A tryptophan sits in a loop at one side of the site on this target, a bacterial transcriptional regulator of the Rrf2 family. Around it, loops and helices present a mixture of charged, polar and hydrophobic side chains.

The target sequence is: MGLSSRVKYALLALLELASHPASAPPLTIGEITGRQAIPDRYLEQILTSLRRGGIVQSQRGSRGGYTLAREAWQVTLLEIVVLVDGDRKETESNETPTIERDIVREIWEQASGQAQAVLGRYTLQNLVQKRDARKQKNPMYYI

The starting design is a minibinder of 94 residues: SKKRKKLIQSFKGALINVKALAKLAKKVLKSGSEEAIEAVEEVLEMQLEMLEEFEERVEENAGDDEELKKIEKGIKKLKKAVKKMIKKLRKAQQ

Predicted structure:
């Protein structure tokens, strides 16, 4: 559940999209991969999931690319995880309960629940704000 | 309009968030620690605030738009669901 490679790449791609000026042309896959070194195959699959979930939108043609479909403050990290990793914990029907399995499941569910709560407290806007704060030390800003 | 499309897409996001949080609330009520229950309650309260702000934006832009009016009603239903989950989590902490 936690921070898979797919989720990491999704967050990086979305951070680029959220930081991109609204007046500029949409970001292409090549521009996103060039800025964050995301493998192309991962990014295409990720953007498909995010588009289906209404987080990003695409435009065709020579000026085509991707933009955010919603405001960054309305997009939680939990939502991104759900869209990108999907539903994975449907294994209950495969196993006969044991005391040992119950103990392991309980600890894992506690850790997973706390991780999910953290992801639900953060929005894409929170990530943008952290990025902007760190960029304020850029030499160009002091000129 | 571009504002209209953004509001419609935001409703899709609200459905995803509430569904995910409902699953999470169910998990922590079943087998979570007091700390986990409290953390999920805080997230649900944040979600309720986000839904209230979203509802205001939809109302400001709805006018005679039938689809935005349906979304406004949907938001009210989501707010009720979130409030019920918060009540359950608070009761479990008594």
């Amino acid at each position: 559940m936690g921070l898979s490679s797919r989720v990491k790449y999704a967050l990086l791609a979305l951070l680029e999209l959220a930081s991109h000026p609204a007046s500029a042309p949409p970001l292409t896959i090549g521009e996103i991969t060039g800025r964050q070194a995301i493998p192309d195959r991962y990014l295409e699959q990720i953007l498909t999931s995010l588009r289906r979930g209404g987080i990003v939108q695409s435009q065709r043609g020579s000026r085509g690319g991707y933009t955010l479909a919603r405001e960054a403050w309305q997009v939680t990290l939990l939502e991104i995880v759900v869209l990108v990793d999907g539903d994975r914990k449907e294994t209950e029907s495969n196993e006969t309960p044991t005391i040992e399995r119950d103990i392991v499941r309980e600890i894992w569910e506690q850790a997973s629940g706390q991780a999910q709560a953290v992801l639900g407290r953060y929005t894409l806007q929170n990530l943008v704000q952290k990025r902007d704060a760190r960029k304020q030390k850029n030499p160009m800003y002091y000129i | 309009s571009k504002k209209r499309k953004k509001l419609i897409q935001s409703f899709k996001g609200a459905l995803i968030n509430v569904k995910a949080l409902a699953k999470l609330a169910k998990k922590v009520l079943k087998s979570g620690s007091e700390e986990a229950i409290e953390a999920v309650e805080e997230v649900l309260e944040m979600q309720l605030e986000m839904l209230e702000e979203f509802e205001e934006r939809v109302e400001e832009n709805a006018g005679d738009d039938e689809e935005l009016k349906k979304i406004e009603k949907g938001i009210k239903k989501l707010k009720k669901a979130v409030k019920k989950m918060i009540k359950k989590l608070r009761k479990a902490q008594q």

All structures here are modelled, and every verdict on binding is a prediction drawn from them rather than a measurement.

That tryptophan is the target's Trp73. At the outset, the binder's first helix runs past target Arg70, Thr76, Leu78 and Val82, while its second faces target Ala117, Arg121 and Trp73. The loop between them meets target Gln110. Each step makes several substitutions in the current lead, the best design so far, and is compared with it.

## Step 1: Positions 16, 27 and 39

Is the variant carrying Ile16Glu, Lys27Glu and Ala39Leu a gain, a loss or neutral for binding?

Prediction: A loss, so the starting design remains the current lead.

Binder Ile16 rests against target Glu79, Val82 and Leu83, whereas positions 27 and 39 only graze the target. The variant has no reliable modelled placement, so its contacts are unknown. Plausibly, Glu16 is unwelcome beside two hydrophobic side chains and another negative charge.

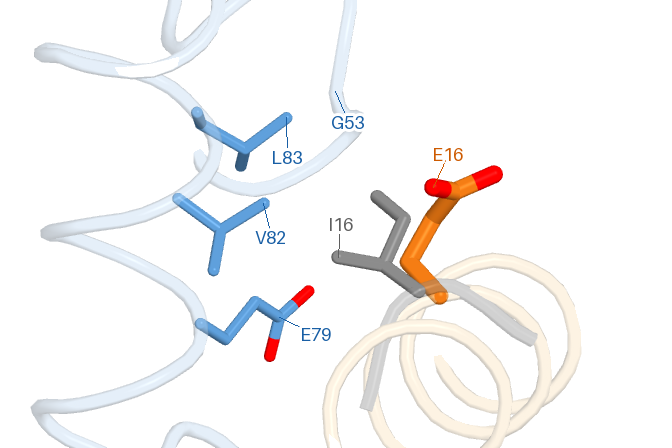
Ile16Glu is shown near target Glu79, Val82 and Leu83, with the old side chain gray, the new one orange and target residues blue. Dashes in these pictures mark polar contacts in a single prediction; the text follows the consensus of the predictions, so the two can differ.

## Step 2: Positions 17 and 33

Would Asn17Thr and Ser33Asp hurt the binder's grip on the target?

Prediction: No, they should improve it, and both enter the current lead.

Binder Asn17 hydrogen-bonds to target Thr76 and Glu79; the more compact Thr17 keeps only the bond to Thr76. In the loop, Asp33 bonds to target Gln110 as serine does, and its carboxylate is a good acceptor for a glutamine amide. Elsewhere, binder Lys6, Ser10 and Leu24 pick up target Ala69, Arg70 and Ala117, respectively, while binder Ser31 loses its bond to target Glu109. The benefit may come from this resettling, and neither substitution can claim it alone.

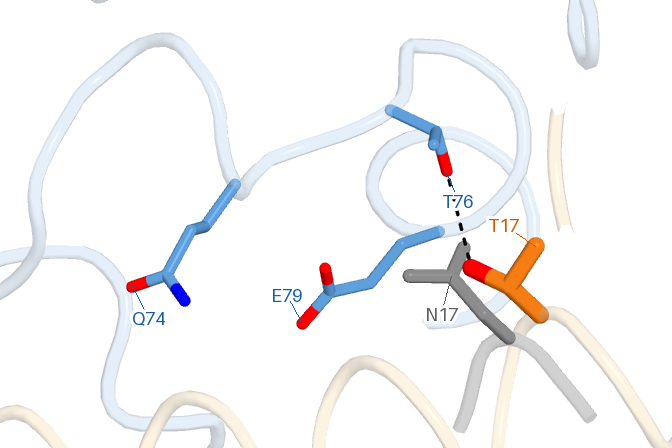
Asn17Thr is shown with target Gln74, Thr76 and Glu79.

## Step 3: Positions 9, 16, 20 and 42

What is the expected effect of Gln9Trp, Ile16Val, Ala20Ile and Glu42Asp?

Prediction: They are expected to diminish binding, and none is kept.

Binder Trp9 still lies against target Gly54 and Arg70, but lacks the backbone hydrogen bond to Arg70 seen with glutamine. Val16 makes no lasting contact, and binder Thr17 switches its bond from target Thr76 to Glu79. There are additions too: binder Ile20 reaches target Val82, and binder Asp42 forms a salt bridge with target Arg121. These apparently cannot offset the disturbance along the first helix.

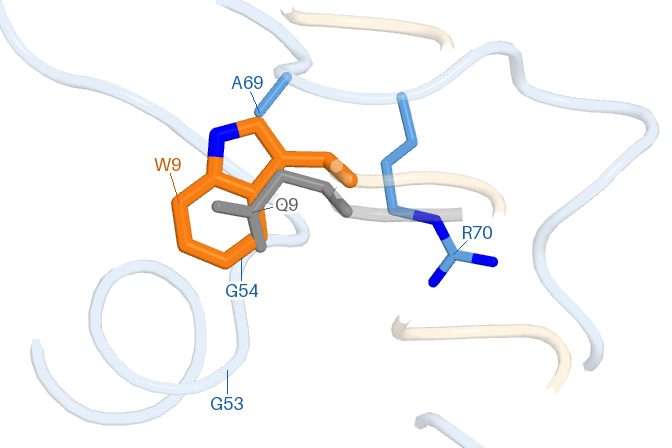
Gln9Trp is shown with target Gly54, Ala69 and Arg70.

## Step 4: Positions 13, 16 and 21

Are Gly13Lys, Ile16Lys and Leu21Ile deleterious to binding?

Prediction: Yes, severely so, and the current lead stands.

No trustworthy complex emerges. In the current lead, binder Gly13 skims target Arg70 and Glu79, and binder Leu21 leans on target Leu78. A lysine at 13 may not fit where glycine does. Lys16 could in principle pair with target Glu79, but it also brings charge to the hydrophobic patch at Val82 and Leu83.

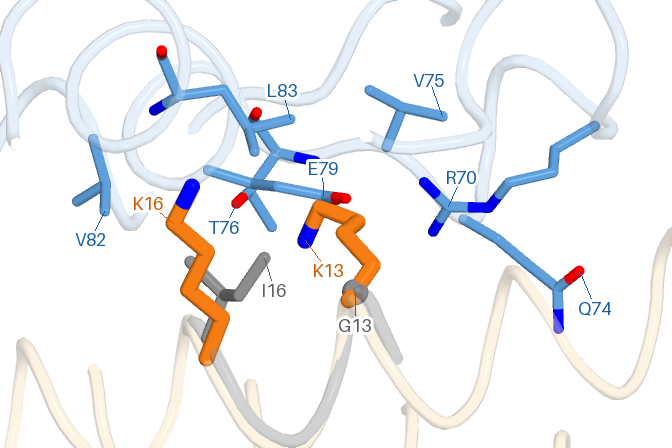
Gly13Lys and Ile16Lys are overlaid on the earlier design's pose, near target Arg70, Glu79, Val82 and Leu83.

## Step 5: Positions 36, 43, 50 and 57

In which direction do Ala36Gln, Val43Tyr, Met50Gln and Arg57Tyr shift affinity?

Prediction: Downward; affinity likely drops sharply, and all are discarded.

Binder Val43 nestles against target Ala117, Gly120 and Arg121, a close approach with little apparent room for tyrosine. The variant also replaces binder Met50, which touches target Thr76 and Thr123, and binder Arg57, which forms a salt bridge with target Glu71. With no dependable docking, crowding at 43 is only one candidate cause.

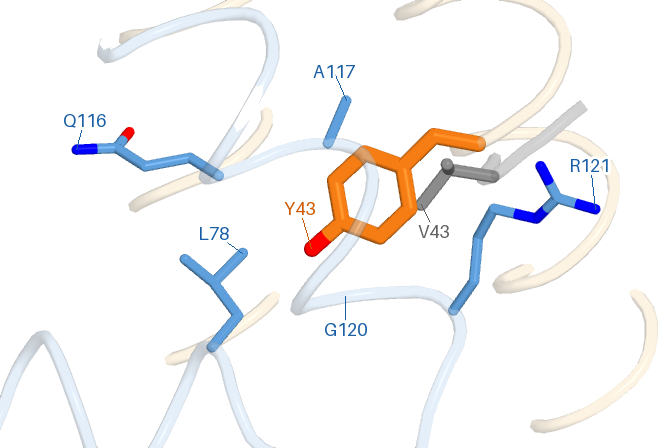
Val43Tyr is shown with target Leu78, Ala117, Gly120 and Arg121.

## Step 6: Positions 6, 10, 17 and 24

Do Lys6Glu, Ser10Leu, Thr17Leu and Leu24Trp make the binder bind better?

Prediction: No, it should bind far worse, so nothing carries forward.

The leucines remove the hydroxyls of binder Ser10, bonded to target Arg70 and Gln74, and binder Thr17, bonded to target Thr76. Tryptophan puts a large ring system where binder Leu24 fits against target Gly113, Gln116 and Ala117. The modelled placement is uncertain, and both lost hydrogen bonds and added bulk could contribute.

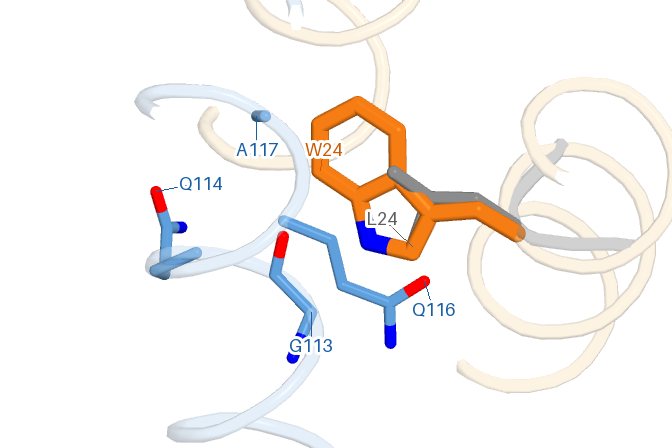
Leu24Trp is overlaid on the earlier design's pose, beside target Gly113, Gln116 and Ala117.

## Step 7: Positions 24, 33 and 39

Should we label Leu24Met, Asp33Gln and Ala39Gly a gain, a loss or neutral?

Prediction: A loss, leaving the current lead in place.

Binder Met24 trades target Gly113 for Leu78, Gln33 bonds to both target Gln110 and Gln114, and Gly39 just brushes target Arg121. These contacts do not explain the decline. Glycine may loosen the second helix, and the longer, flexible side chains may cost more to hold still.

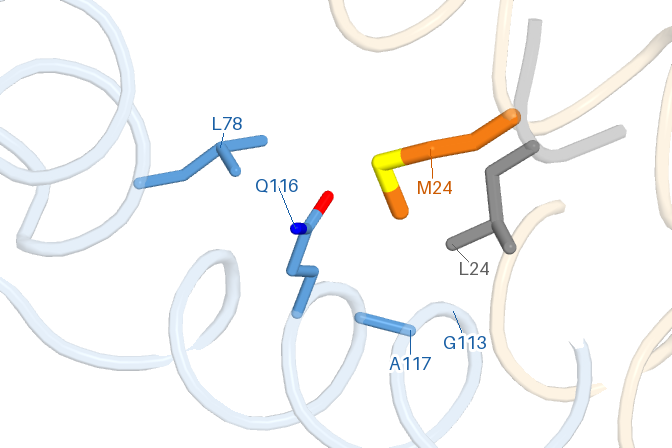
Leu24Met is shown with target Leu78, Gly113, Gln116 and Ala117.

## Step 8: Positions 16, 17, 24 and 53

Would Ile16Val, Thr17Asp, Leu24His and Glu53His weaken the binder's hold?

Prediction: Yes, they should weaken it greatly, and they are dropped.

The variant finds no convincing position on the target. Binder Asp17 would bring negative charge close to target Glu79, and binder His24 would set a polar ring where leucine covers target Gly113 and Ala117. Either might be costly, but their effects cannot be separated from those of Val16 and His53.

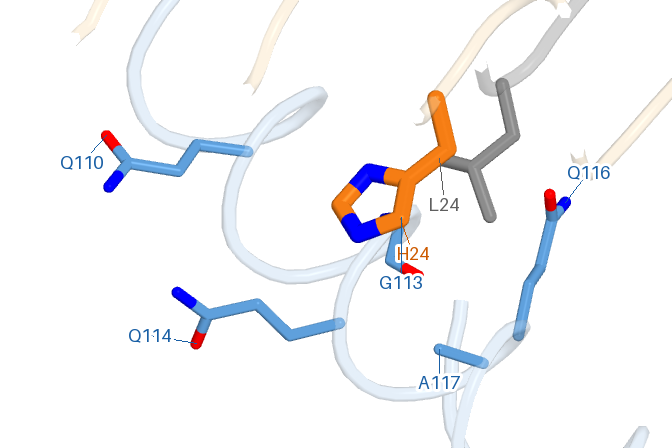
Leu24His is shown with target Gly113, Gln114, Gln116 and Ala117.

## Step 9: Positions 9, 50 and 53

What should we expect from Gln9Asn, Met50Arg and Glu53Arg?

Prediction: They are expected to enhance binding greatly, and all join the current lead.

Binder Met50 simply rests on target Thr76 and Thr123. Arg50 keeps Thr123 and hydrogen-bonds to the backbone of target Gly120 and Arg121. Arginine's long reach and donor-rich tip are well suited to backbone carbonyls near the end of a helix.

Binder Arg53 lies on target Trp73, as glutamate does, but its positive charge could interact favorably with the aromatic ring. Asn9 preserves glutamine's contacts, while binder Ser10 gives up its bond to target Arg70. The new backbone bonds are an attractive explanation, though the substitutions share the credit.

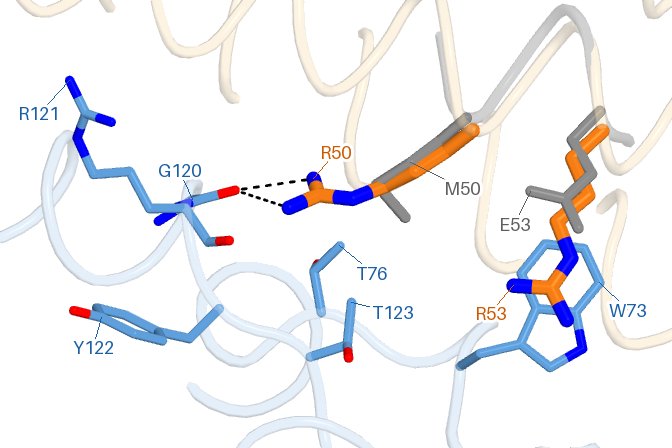
Met50Arg and Glu53Arg are shown with target Trp73, Gly120, Arg121 and Thr123.

## Step 10: Positions 16, 43 and 54

Is the combination of Ile16Phe, Val43Leu and Phe54Val deleterious to binding?

Prediction: Yes, highly deleterious, and it is set aside.

The binder docks differently. Its Phe16 leaves target Glu79 and Val82 for Arg52 and Gly53, retaining Leu83. Its Leu43 meets target Leu78 and Glu79 instead of Ala117 and Gly120, and Val54 loses phenylalanine's faint touch on target Trp73 and Gln74. Larger side chains at 16 and 43 may force the move, although shrinking Phe54 could also disturb the binder's own packing.

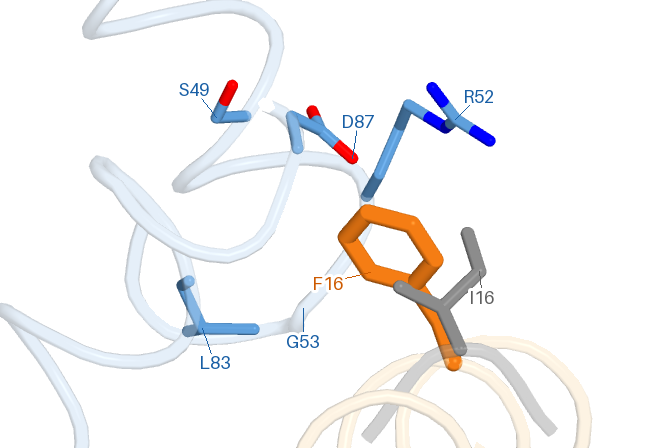
Ile16Phe is shown with the old binder superposed on the new pose, near target Arg52, Gly53 and Leu83.

## Step 11: Positions 6 and 50

Which way do Lys6Ser and Arg50Tyr move affinity?

Prediction: Downward; affinity likely falls a long way, and the current lead is retained.

The complex cannot be modelled with confidence. Tyrosine's hydroxyl is probably a poor replacement for the arginine tip that bonds to the backbone of target Gly120 and Arg121. Shortening binder Lys6, which touches target Ala69, may add to the cost.

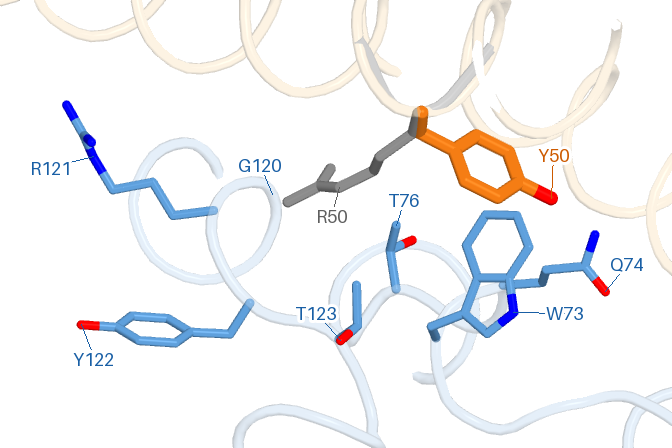
Arg50Tyr is overlaid on the earlier design's pose, near target Trp73, Gly120, Arg121 and Thr123.

## Step 12: Positions 21, 42 and 50

Do Leu21Arg, Glu42Met and Arg50Met improve binding?

Prediction: No, binding should be much worse, and none is adopted.

Binder Arg21 puts a charge where leucine meets target Leu78. Met42 cannot keep glutamate's salt bridge to target Arg121, and Met50 cannot donate arginine's hydrogen bonds. Earlier leads dock with Met50, so the absence of a reliable placement here probably involves the other substitutions too.

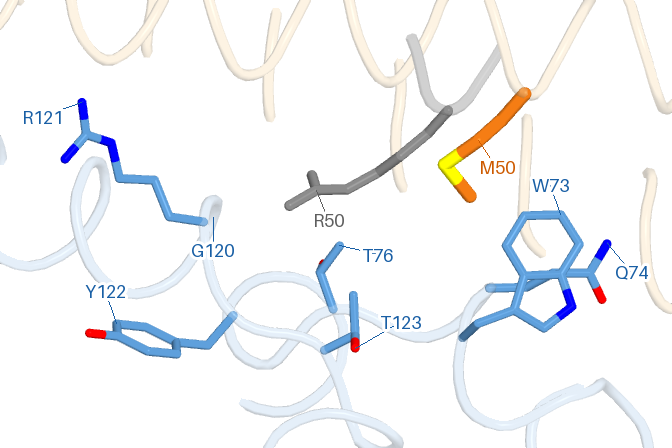
Arg50Met is shown with target Thr76, Gly120, Arg121 and Thr123.

## Step 13: Positions 6 and 50

Do Lys6Asp and Arg50Phe amount to a gain, a loss or no change in binding?

Prediction: A loss, so the current lead stays.

Binder Phe50 settles against target Trp73 and Gln74, abandoning the backbone bonds, and binder Asp6 touches target Arg70 in place of Ala69. Farther away, binder Ile16, Ala20 and Asp33 lose target Leu83, Leu78 and Gln110, respectively. Aromatic packing may offer some compensation, but apparently not enough.

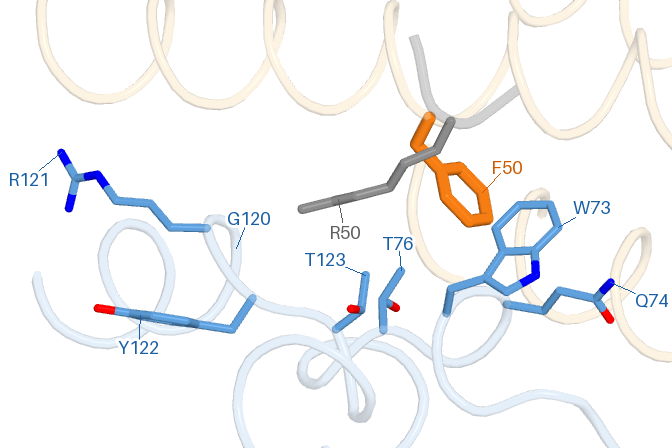
Arg50Phe is shown with target Trp73, Gln74, Gly120 and Arg121.

## Step 14: Positions 20, 42, 53 and 54

Would Ala20Leu, Glu42Arg, Arg53Glu and Phe54Asp loosen the binder's grip?

Prediction: Yes, they should weaken binding, and they go no further.

The binder takes up another orientation, with Leu20 on target Val82, Leu83 and Gly86 instead of Leu78. Binder Arg42 loses the salt bridge to target Arg121, which it would now tend to repel. Binder Glu53 leaves target Trp73, and Asp54 has no persistent contact. Bulk at 20 and the altered charges could each encourage the shift.

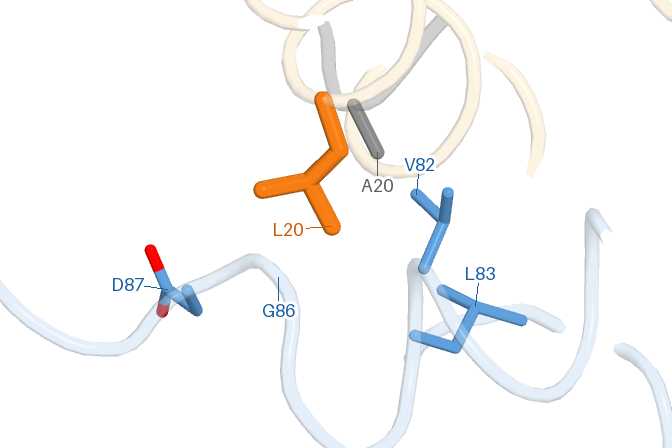
Ala20Leu is shown with the old binder superposed on the new pose, near target Val82, Leu83 and Gly86.

## Step 15: Positions 40 and 50

What effect on binding is expected of Val40Ile and Arg50Ser?

Prediction: They are expected to diminish it markedly, and neither is retained.

Binder Ile40 sits more fully against target Ala117, but Ser50 only grazes target Trp73. Serine is presumably too short to reach the backbone that arginine binds. Binder Asn9 and Thr17 also lose their bonds to target Arg70 and Thr76, which suggests that changes on one helix can unsettle the other.

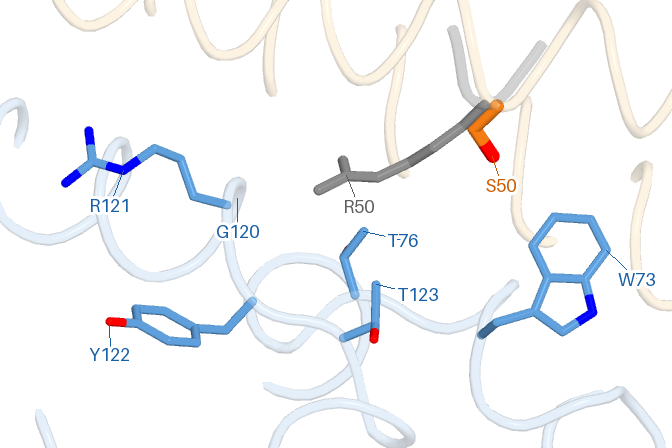
Arg50Ser is shown with target Trp73, Gly120, Arg121 and Thr123.

## Step 16: Positions 6, 13, 20 and 53

Are Lys6Arg, Gly13Ala, Ala20Glu and Arg53Glu harmful to binding?

Prediction: Yes, very harmful, and the current lead is unchanged.

No credible arrangement is found, even with binder Arg50 present. Arg6 is a conservative change beside target Ala69, but Glu20 would press a charge against target Leu78, and even alanine may crowd position 13. Glu53 also removes the positive charge beside target Trp73.

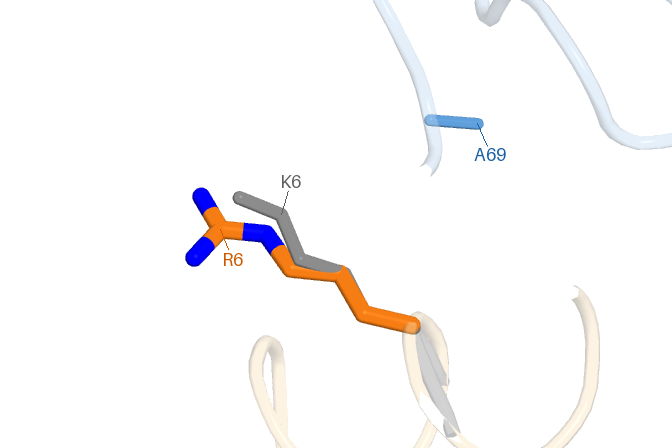
Lys6Arg is overlaid on the earlier design's pose, beside target Ala69.

## Step 17: Positions 16, 36, 43 and 57

Where do Ile16Val, Ala36Ser, Val43Ala and Arg57Leu take affinity?

Prediction: Upward; affinity likely rises, and this variant becomes the current lead.

Binder Ser36 adds a hydrogen bond to target Gln114, and nearby Asp33 now packs against target Gln110. Binder Val16 keeps target Glu79 and Val82 but releases Leu83, while Ala43 keeps target Ala117 but releases Gly120. Leu57 gives up the salt bridge to target Glu71, evidently a dispensable one here.

Smaller side chains may let the helices seat more comfortably. Val16 also appears in the declines of steps 3 and 8, a reminder that a verdict on a group does not apply to each member.

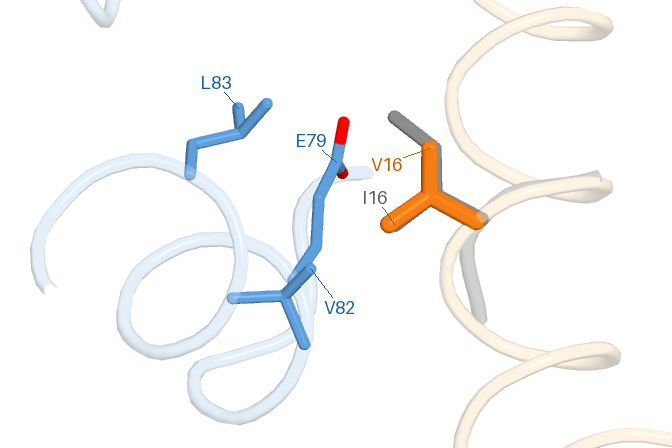
Ile16Val is shown with target Glu79, Val82 and Leu83.

## What the target wants

The best design combines steps 2, 9 and 17. It has a confidently modelled interface and is predicted to bind far better than the start.

Its sequence is: SKKRKKLINSFKGALVTVKALAKLAKKVLKSGDEESIEAVEEALEMQLERLERFEELVEENAGDDEELKKIEKGIKKLKKAVKKMIKKLRKAQQ

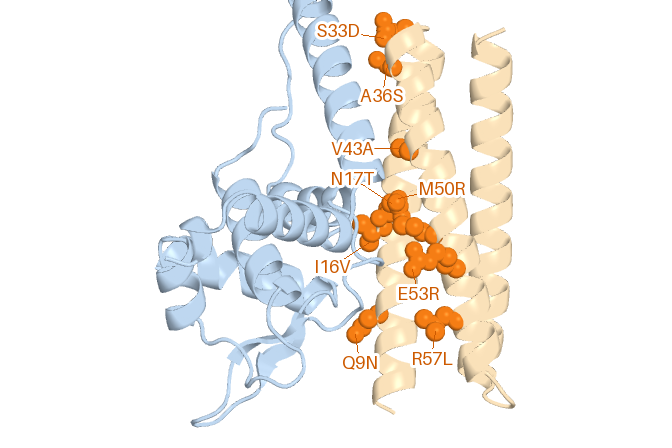
The final complex is shown with the target pale blue, the binder pale orange and side chains that differ from the start as orange spheres.

On the binder's second helix, the predictions favor Arg50, bonded to the backbone of target Gly120 and Arg121. Every variant that replaces it fares worse, though each carries other substitutions. They also favor arginine at 53 against target Trp73, an acid at 42 opposite target Arg121, and a small residue at 43 against target Ala117.

Along the first helix, the predictions favor modest hydrophobic side chains: valine or isoleucine at 16 on target Val82, Ala20 and Leu21 on target Leu78, and Leu24 over target Gly113. Compact polar residues complete the interface, with binder Asn9, Ser10, Thr17, Asp33 and Ser36 bonding to target Arg70, Gln74, Thr76, Gln110 and Gln114, respectively.

As far as grouped substitutions can show, the predictions argue against charges at binder positions 16, 20 and 21, large rings at 16, 24 and 43, and enlarging Gly13.